How can a small helical binder grip a surface that is mostly nonpolar, yet dotted with charges and exposed backbone groups? The target here is a carboxymuconolactone decarboxylase-like domain-containing protein from Pseudomonadota. Its site combines helices rich in alanine, leucine, isoleucine and valine with more polar loops, so a binder must cover hydrocarbon without leaving polar groups unpartnered. All structures and binding outcomes here are computed predictions, not measurements.

The target sequence is: MRLPLIPPSDLTSEQRPLYDDMRKGIAGNFNAFLVERDDGALMGPWNPWLHEPRIGKAIWDLTLAMTAEASLPDNVRQVAILVVGARFDAAYEIYAHIAVAERNGMTLERLATLVAGVKPTDFAPDESIAYDFAYALVRGGVLPEPLYRLAVQTFGQHGTSELIYLVGLYSLVSTTLNGFNVPVPERE

The starting minibinder is: MEEMTFDELFQERRRLKAKYFRSGGDPGALAILLDFVARFIERLLERLPRPARRFRRRDDDDDDDDD

Computed backbone of the complex, before any changes:
Amino acid sequence: MRLPLIPPSDLTSEQRPLYDDMRKGIAGNFNAFLVERDDGALMGPWNPWLHEPRIGKAIWDLTLAMTAEASLPDNVRQVAILVVGARFDAAYEIYAHIAVAERNGMTLERLATLVAGVKPTDFAPDESIAYDFAYALVRGGVLPEPLYRLAVQTFGQHGTSELIYLVGLYSLVSTTLNGFNVPVPERE
Amino acid sequence: MEEMTFDELFQERRRLKAKYFRSGGDPGALAILLDFVARFIERLLERLPRPARRFRRRDDDDDDDDD
């Protein structure tokens, strides 16, 4: 880990507003895995964002906008996020989203297949599209036209835009986690 | 597996995946990869704020995980 965790008592006046904003949003949306230390220091990608509070605020505001504009089913979102996490080998991202998916009933076999970077054979049509879409984007190059049209047909224009930006956001999160060597938390 | 760091676990996953794809989709190579990753996932689940399901007590504190 390259950046120390920041207990609330050590926050600067510039960091405090972002910390409060993130902690409020995290409490409402991220309760399946460890997000803070016992003293309230934030873990995961939120710690690097807190160390750069002007940049971190812009990224956090993007996260809030994605939540506010969310139209995709939760299973579709988790498939895309896990494809990104498996592509980047981002340990905290995989840890967090296997917890969410497992709580929501995803089987160990499907989780193992996704984390292995192999496509599960038992996906519903929308899950299969989300997999292929995210997989293509994280490999680079222009997304194939037939896949884009299929996504618009399945999710609408808004849902397709959401899926593109979701893959982009979680690629940013993955590179943050890897760049700062953010660990999987210890369970106390 | 317990003595490996998470970085070493991810490196081994990449190695097993490459072996599977070089084999042209050999079912044996896939089984080895998936078995390894399943054990890796079990190790990640042990880091959750509550016990993994295999350690869960049989009382009424469940939030409905039968779906």

The binder has 67 residues, forming two helices and a highly charged tail. Every mutation is in the binder, and each candidate is compared with the working design, the best so far.

## Position 48

Would adopting Leu48→Ile improve predicted binding?

Result: No, it is a lateral change, and the starting design stays. In the loop after the second helix, isoleucine rests against the target's Phe33, Tyr95 and Ala99, as leucine does. The pose shifts, a backbone hydrogen bond to target Arg187 disappears, and binder Leu45 reaches target Glu102. Either isomer seems to cover this nonpolar patch adequately.

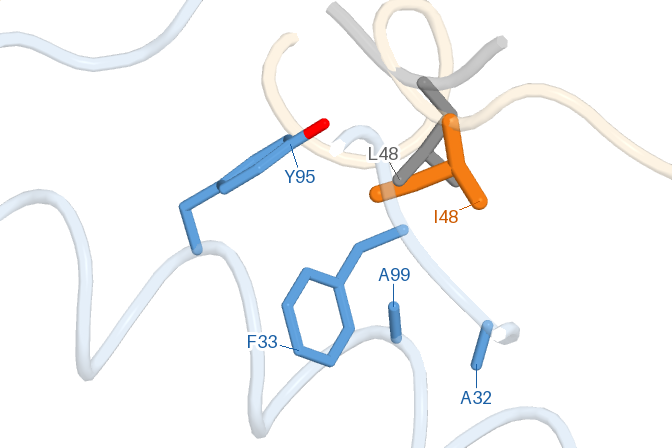
Leu48→Ile beside target Phe33, Tyr95 and Ala99, with the old side chain gray, the new one orange and target residues blue. Dashes in these pictures mark polar contacts in a single prediction; the description keeps to bonds found in a majority of the models.

## Positions 14 and 38

Would Arg14→Phe/Ala38→Phe make a stronger or a weaker candidate?

Result: Weaker, the prediction suggests, so neither is kept. On the first helix, Phe14 merely leans on target Asp89, where arginine forms a salt bridge. On the second, Phe38 extends alanine's contact with target Leu108 to Glu109 and Ala112. New contacts form elsewhere, but binder Phe10 loses target Ile94 and binder Ile41 loses target Leu108. The rings may disturb nearby packing, though neither can be blamed individually.

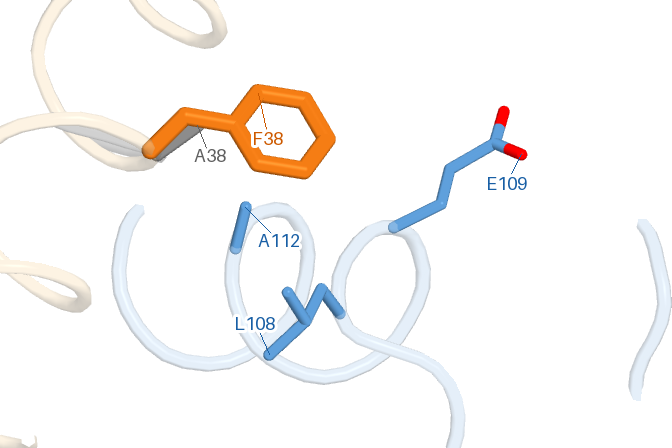
Ala38→Phe near target Leu108, Glu109 and Ala112.

## Position 14

Does Arg14→Lys strengthen or weaken the modelled complex?

Result: It does neither, and arginine stays. Lysine keeps the positive charge but loses the salt bridge to target Asp89 and finds no lasting partner. That bridge appears dispensable, so its loss alone is unlikely to explain the previous result.

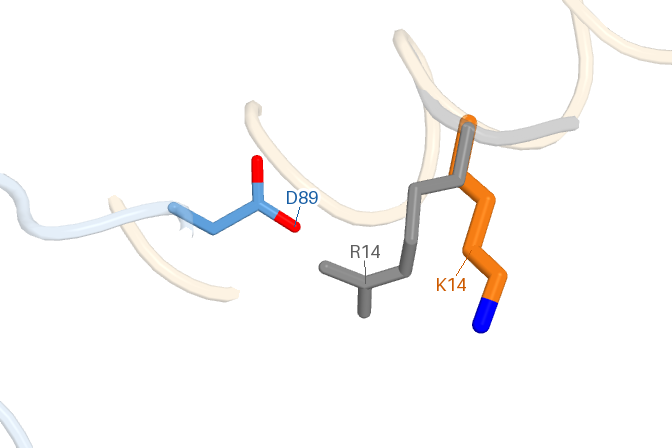
Arg14→Lys with target Asp89.

## Position 38

Does Ala38→Glu give the target a stronger predicted partner?

Result: No, an equivalent one, and alanine remains. Both side chains touch target Leu108. Tolerance of a longer, charged residue suggests that this position lies at the rim, where a carboxylate can stay in water.

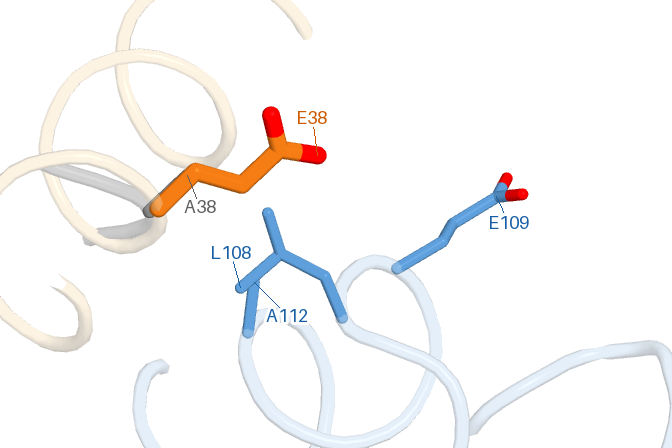
Ala38→Glu near target Leu108, Glu109 and Ala112.

## Position 10

Is the Phe10→Trp variant expected to bind worse than the working design?

Result: No, better, and it becomes the working design. Tryptophan on the first helix meets the same target residues, Asp89, Ala91 and Ile94, and its broader ring plausibly covers them more fully.

Other contacts rearrange. Binder Lys17 gains a hydrogen bond to the backbone of target Ala86, and binder Tyr20 and Leu45 reach target Val118 and Glu102. Binder Arg13 loses its bond to the backbone of target Val115, and some second-helix packing is lost.

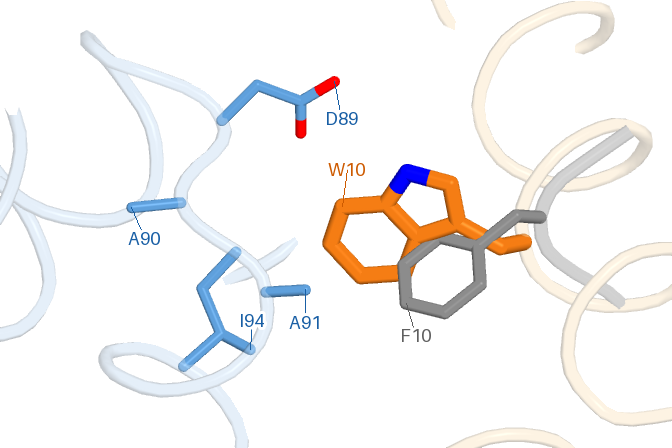
Phe10→Trp near target Asp89, Ala91 and Ile94, with the old binder laid onto the new pose.

## Positions 21 and 34

Would switching to Phe21→Leu/Leu34→Phe improve predicted binding?

Result: No, it is a large setback, and both are dropped. Phe21, on the first helix, only grazes the target's Ala116, Gly117 and Val118, and leucine loses even that. On the second helix, Phe34 keeps leucine's contact with target Thr113 and adds Ala116, while binder Ala38 loses target Leu108. These modest changes do not explain so large a drop or reveal which mutation causes it.

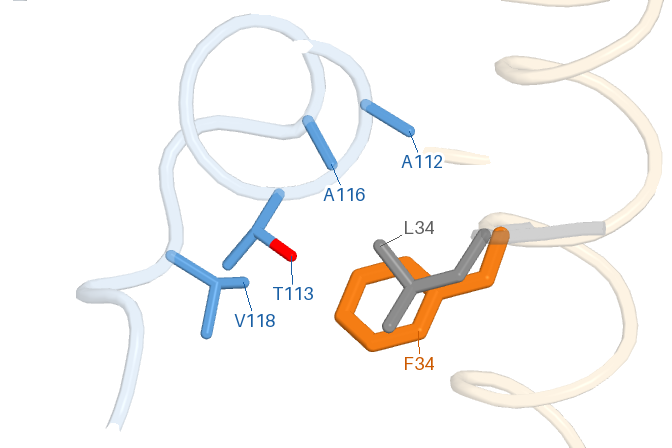
Leu34→Phe near target Ala112, Thr113, Ala116 and Val118.

## Position 46

Would Glu46→Arg be a stronger or a weaker candidate?

Result: Neither; it seems equivalent in the model, and glutamate stays. Both residues, late in the second helix, only brush target Arg187, which may be why reversing the charge matters so little. Binder Arg47 gains a salt bridge to target Glu186 and binder Phe55 reaches target Thr107, without evident benefit.

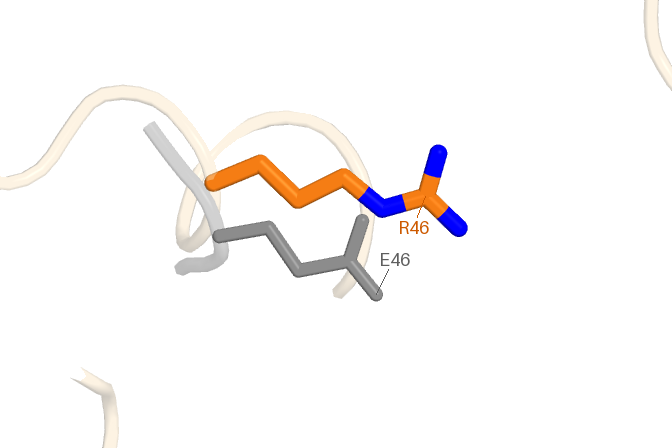
Glu46→Arg, with no target residue close enough to draw.

## Position 56

Does Arg56→Tyr strengthen or weaken the predicted complex?

Result: Neither, so it is set aside. This tail position has no persistent target contact with either side chain, leaving the ring nothing to cover. The bridge between binder Arg47 and target Glu186 appears again, with no overall gain.

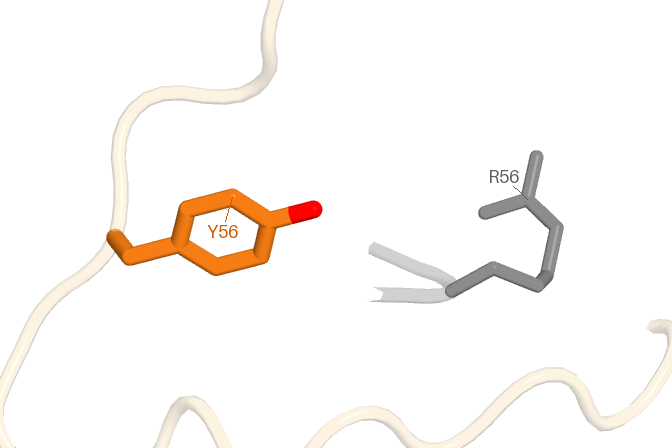
Arg56→Tyr, with the old binder laid onto the new pose and no target residue near enough to show.

## Positions 13 and 44

Does Arg13→Tyr/Leu44→Met offer the target a stronger partner?

Result: Yes, a stronger one by prediction, and both join Trp10 in the working design. On the first helix, position 13 gives up a salt bridge to target Asp89, and tyrosine instead lies against target Val115 and hydrogen-bonds to its backbone. A ring bearing a hydroxyl suits such a mix of hydrocarbon and exposed backbone.

On the second helix, flexible Met44 touches target Ile94 and Tyr95, where leucine touches Tyr95 and Val184. Binder Lys17 now bridges to target Asp89, perhaps compensating for Arg13, while binder Phe21 settles on target Gly117 and binder Arg47 pairs with target Glu186. The credit belongs to the two mutations together.

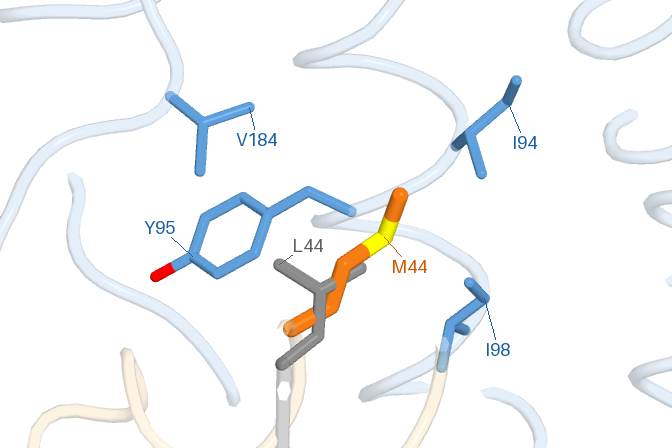
Leu44→Met among target Ile94, Tyr95, Ile98 and Val184.

## Position 47

Is Arg47→His predicted to bind worse than the working design?

Result: No, they are comparable, and arginine is retained. At the end of the second helix, arginine hydrogen-bonds to target Tyr95 and the backbone of Val184 and Pro185, and forms a salt bridge with Glu186. Histidine loses all this and only skims target Arg187. The contacts do not explain the tie, although exposed polar bonds often gain little over bonds to water.

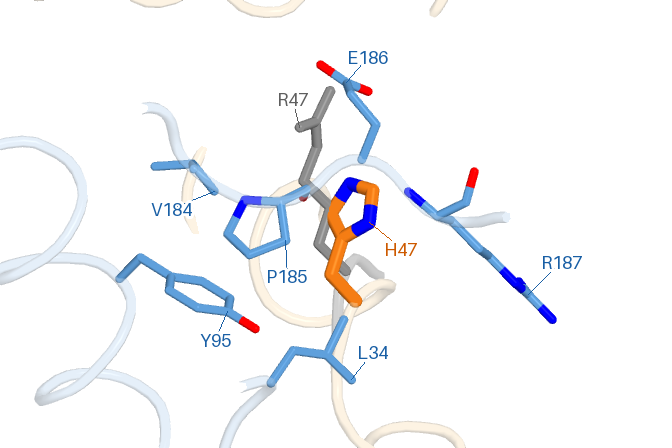
Arg47→His near target Tyr95, Val184, Pro185, Glu186 and Arg187.

## Position 58

Would taking up Arg58→Ala improve the modelled interaction?

Result: No, it is a sideways step and is not adopted. Arginine in the tail has no stable target contact, and alanine makes only a glancing one with target Arg103 as the pose shifts. There seems to be little here to lose.

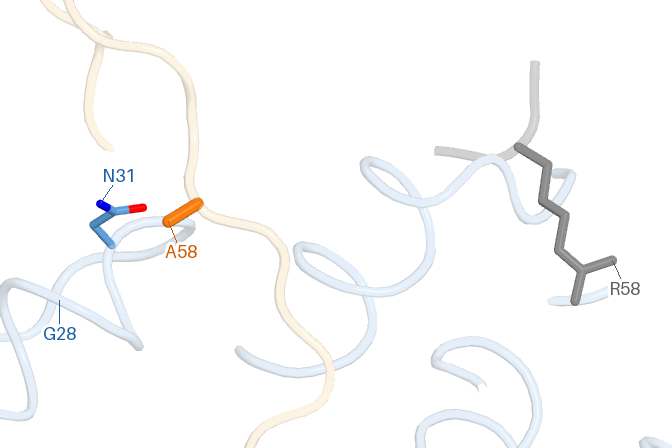
Arg58→Ala near target Gly28 and Asn31, with the old binder laid onto the new pose.

## Position 45

Would Leu45→Phe be a stronger or a weaker candidate?

Result: Stronger, it seems from the prediction, and Phe45 enters the working design. Both residues lie on the second helix against target Ile98 and Glu102. With no new partners, the likely gain is fuller coverage of the isoleucine and the hydrocarbon part of the glutamate by a broad ring.

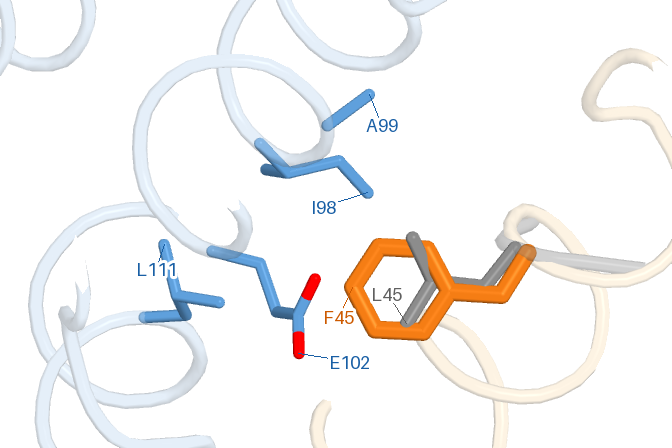
Leu45→Phe near target Ile98, Ala99, Glu102 and Leu111.

## Position 44

Does Met44→Ile strengthen or weaken the computed complex?

Result: It weakens it, so methionine stays. In the working design, Met44 spans target Ile94, Tyr95 and Ile98. Isoleucine loses target Ile94, and the pose shifts. Being nonpolar is evidently not enough, and a shorter side chain that branches near the backbone probably cannot follow this surface as well.

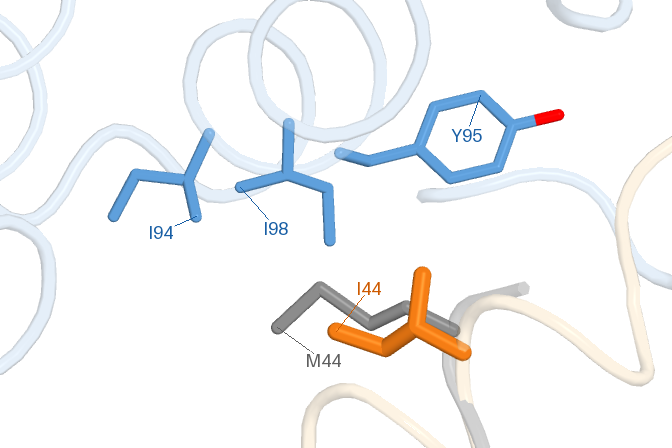
Met44→Ile against target Ile94, Tyr95 and Ile98.

## Positions 20 and 48

Does Tyr20→Gln/Leu48→Val give the target a stronger predicted partner?

Result: No, a weaker one, and neither is carried forward. On the first helix, glutamine scarcely reaches target Val118, which tyrosine covers. In the loop, valine keeps target Tyr95 and Ala99 but loses Phe33. The pose shifts, and binder Phe21 leaves target Gly117. Reduced nonpolar coverage at both places is a plausible cause, but their shares cannot be separated.

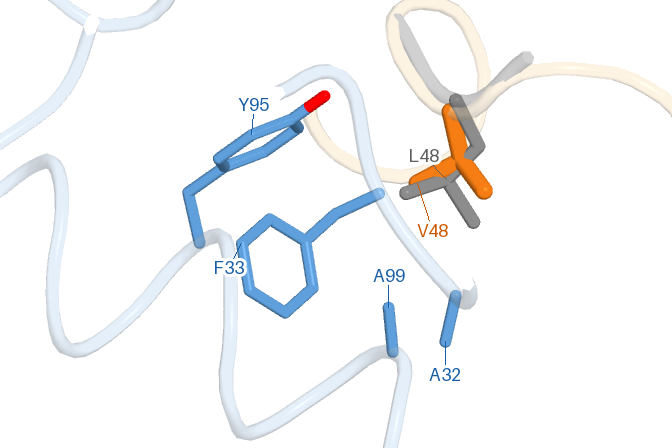
Leu48→Val near target Ala32, Phe33, Tyr95 and Ala99.

## Position 59

Is Asp59→Tyr expected to bind worse than the working design?

Result: No, the two are comparable, and aspartate remains. Neither residue holds on to the target from this tail position. As at position 56, a ring seems to add nothing without a surface to meet.

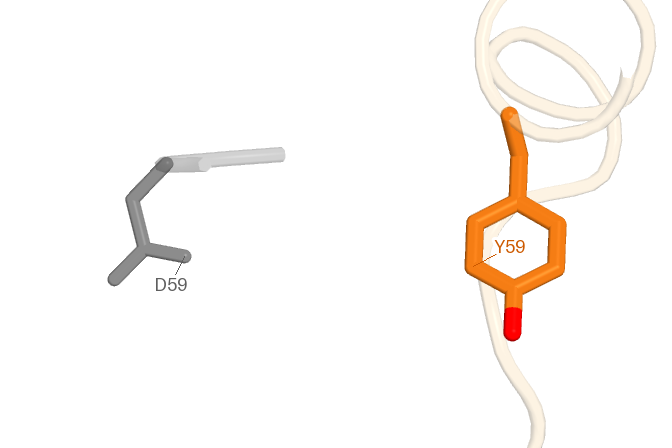
Asp59→Tyr, with the old binder laid onto the new pose and no target residue within drawing range.

## Position 58 again

Would Arg58→Ala improve predicted binding now that Phe45 is present?

Result: No, it is again a lateral change and is left out. This time neither arginine nor alanine has a lasting target contact, consistent with a side chain that stays in solvent.

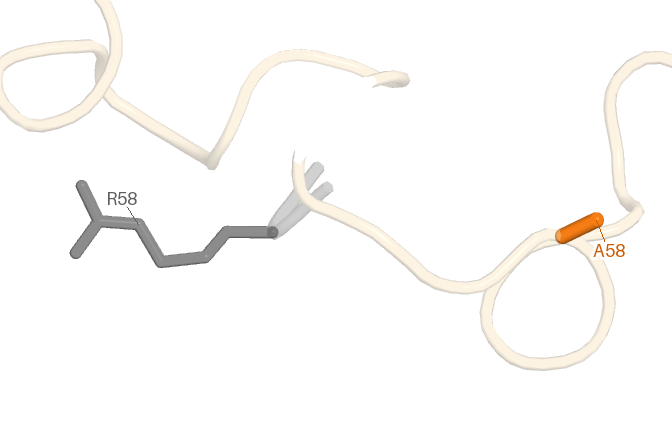
Arg58→Ala, with the old binder laid onto the new pose and no target residue close enough to draw.

## Position 41

Would Ile41→Arg be a stronger or a weaker candidate?

Result: Far weaker by prediction, and it is rejected. Ile41, on the second helix, nestles among the target's Ile98, Leu108, Leu111, Ala112 and Val115. With arginine, no reliable bound arrangement emerges, so its contacts cannot be read. Forcing a long, charged side chain into this nonpolar hollow probably costs both fit and hydration.

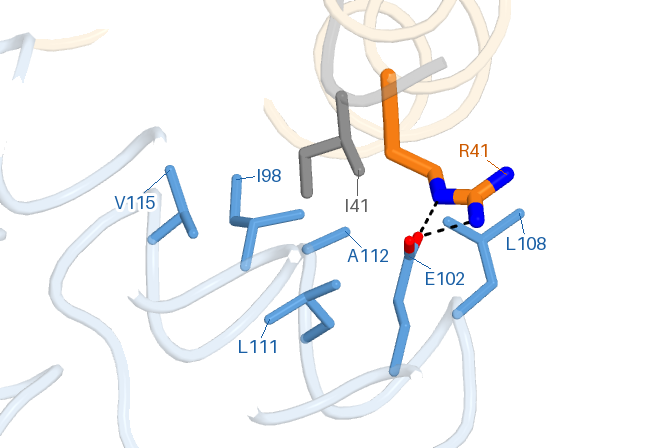
Ile41→Arg with target Ile98, Leu108, Leu111, Ala112 and Val115.

## Position 57

Does Arg57→Asp strengthen or weaken the modelled complex?

Result: It does neither, and the working design stands. Both residues stay clear of steady contact with the target, so this charge reversal in the tail presumably goes unfelt.

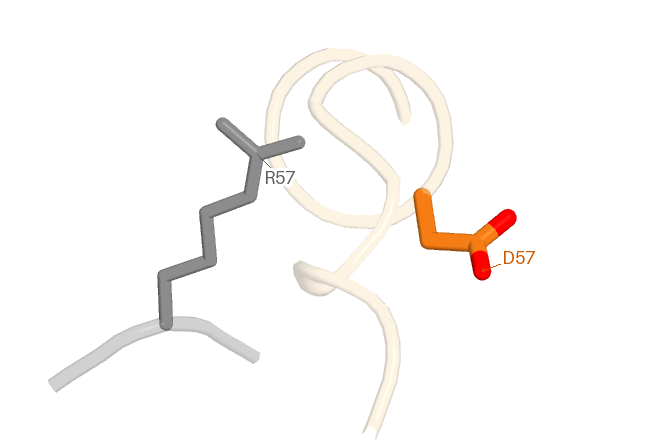
Arg57→Asp, with the old binder laid onto the new pose and no target residue near enough to show.

## What the target wants

The overall best design carries Phe10→Trp/Arg13→Tyr/Leu44→Met/Leu45→Phe. It is predicted to bind far better than the start, with a confidently modelled interface.

Its sequence is: MEEMTFDELWQEYRRLKAKYFRSGGDPGALAILLDFVARFIERMFERLPRPARRFRRRDDDDDDDDD

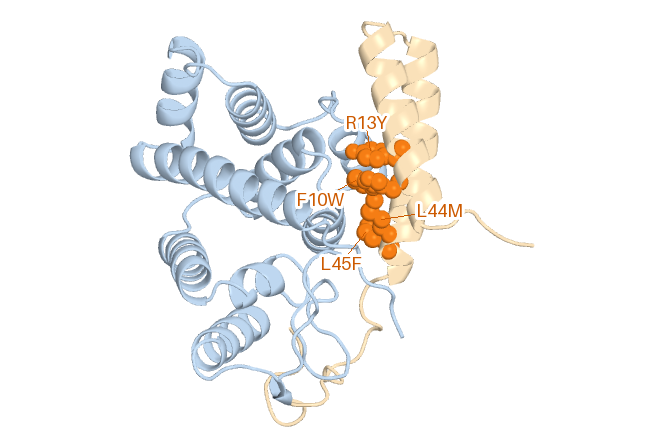
The whole final complex, with the target pale blue, the binder pale orange and side chains that differ from the start as orange spheres.

The predictions favor a well-fitted nonpolar core on the binder's second helix: Ile41 in the hollow between target Ile98 and Val115, flexible Met44 reaching target Ile94, and aromatic Phe45 over target Ile98 and Glu102. Just beyond, leucine or isoleucine at binder position 48 covers target Phe33, Tyr95 and Ala99.

On the first helix, they favor the broad ring of Trp10 against target Ala91 and Ile94. Tyr13, introduced together with Met44, supplies packing and a hydrogen bond at target Val115. The salt bridges of binder Arg14 and Arg47 each appear expendable, and the tail substitutions tried at positions 56 to 59 make little difference.

The predictions argue against arginine at binder position 41 and isoleucine at 44. They also disfavor Arg14→Phe/Ala38→Phe, Tyr20→Gln/Leu48→Val and especially Phe21→Leu/Leu34→Phe, each judged only as a pair. Extra bulk is not a general remedy, and it appears to help most at binder positions 10 and 45, where a larger ring covers surface already within reach.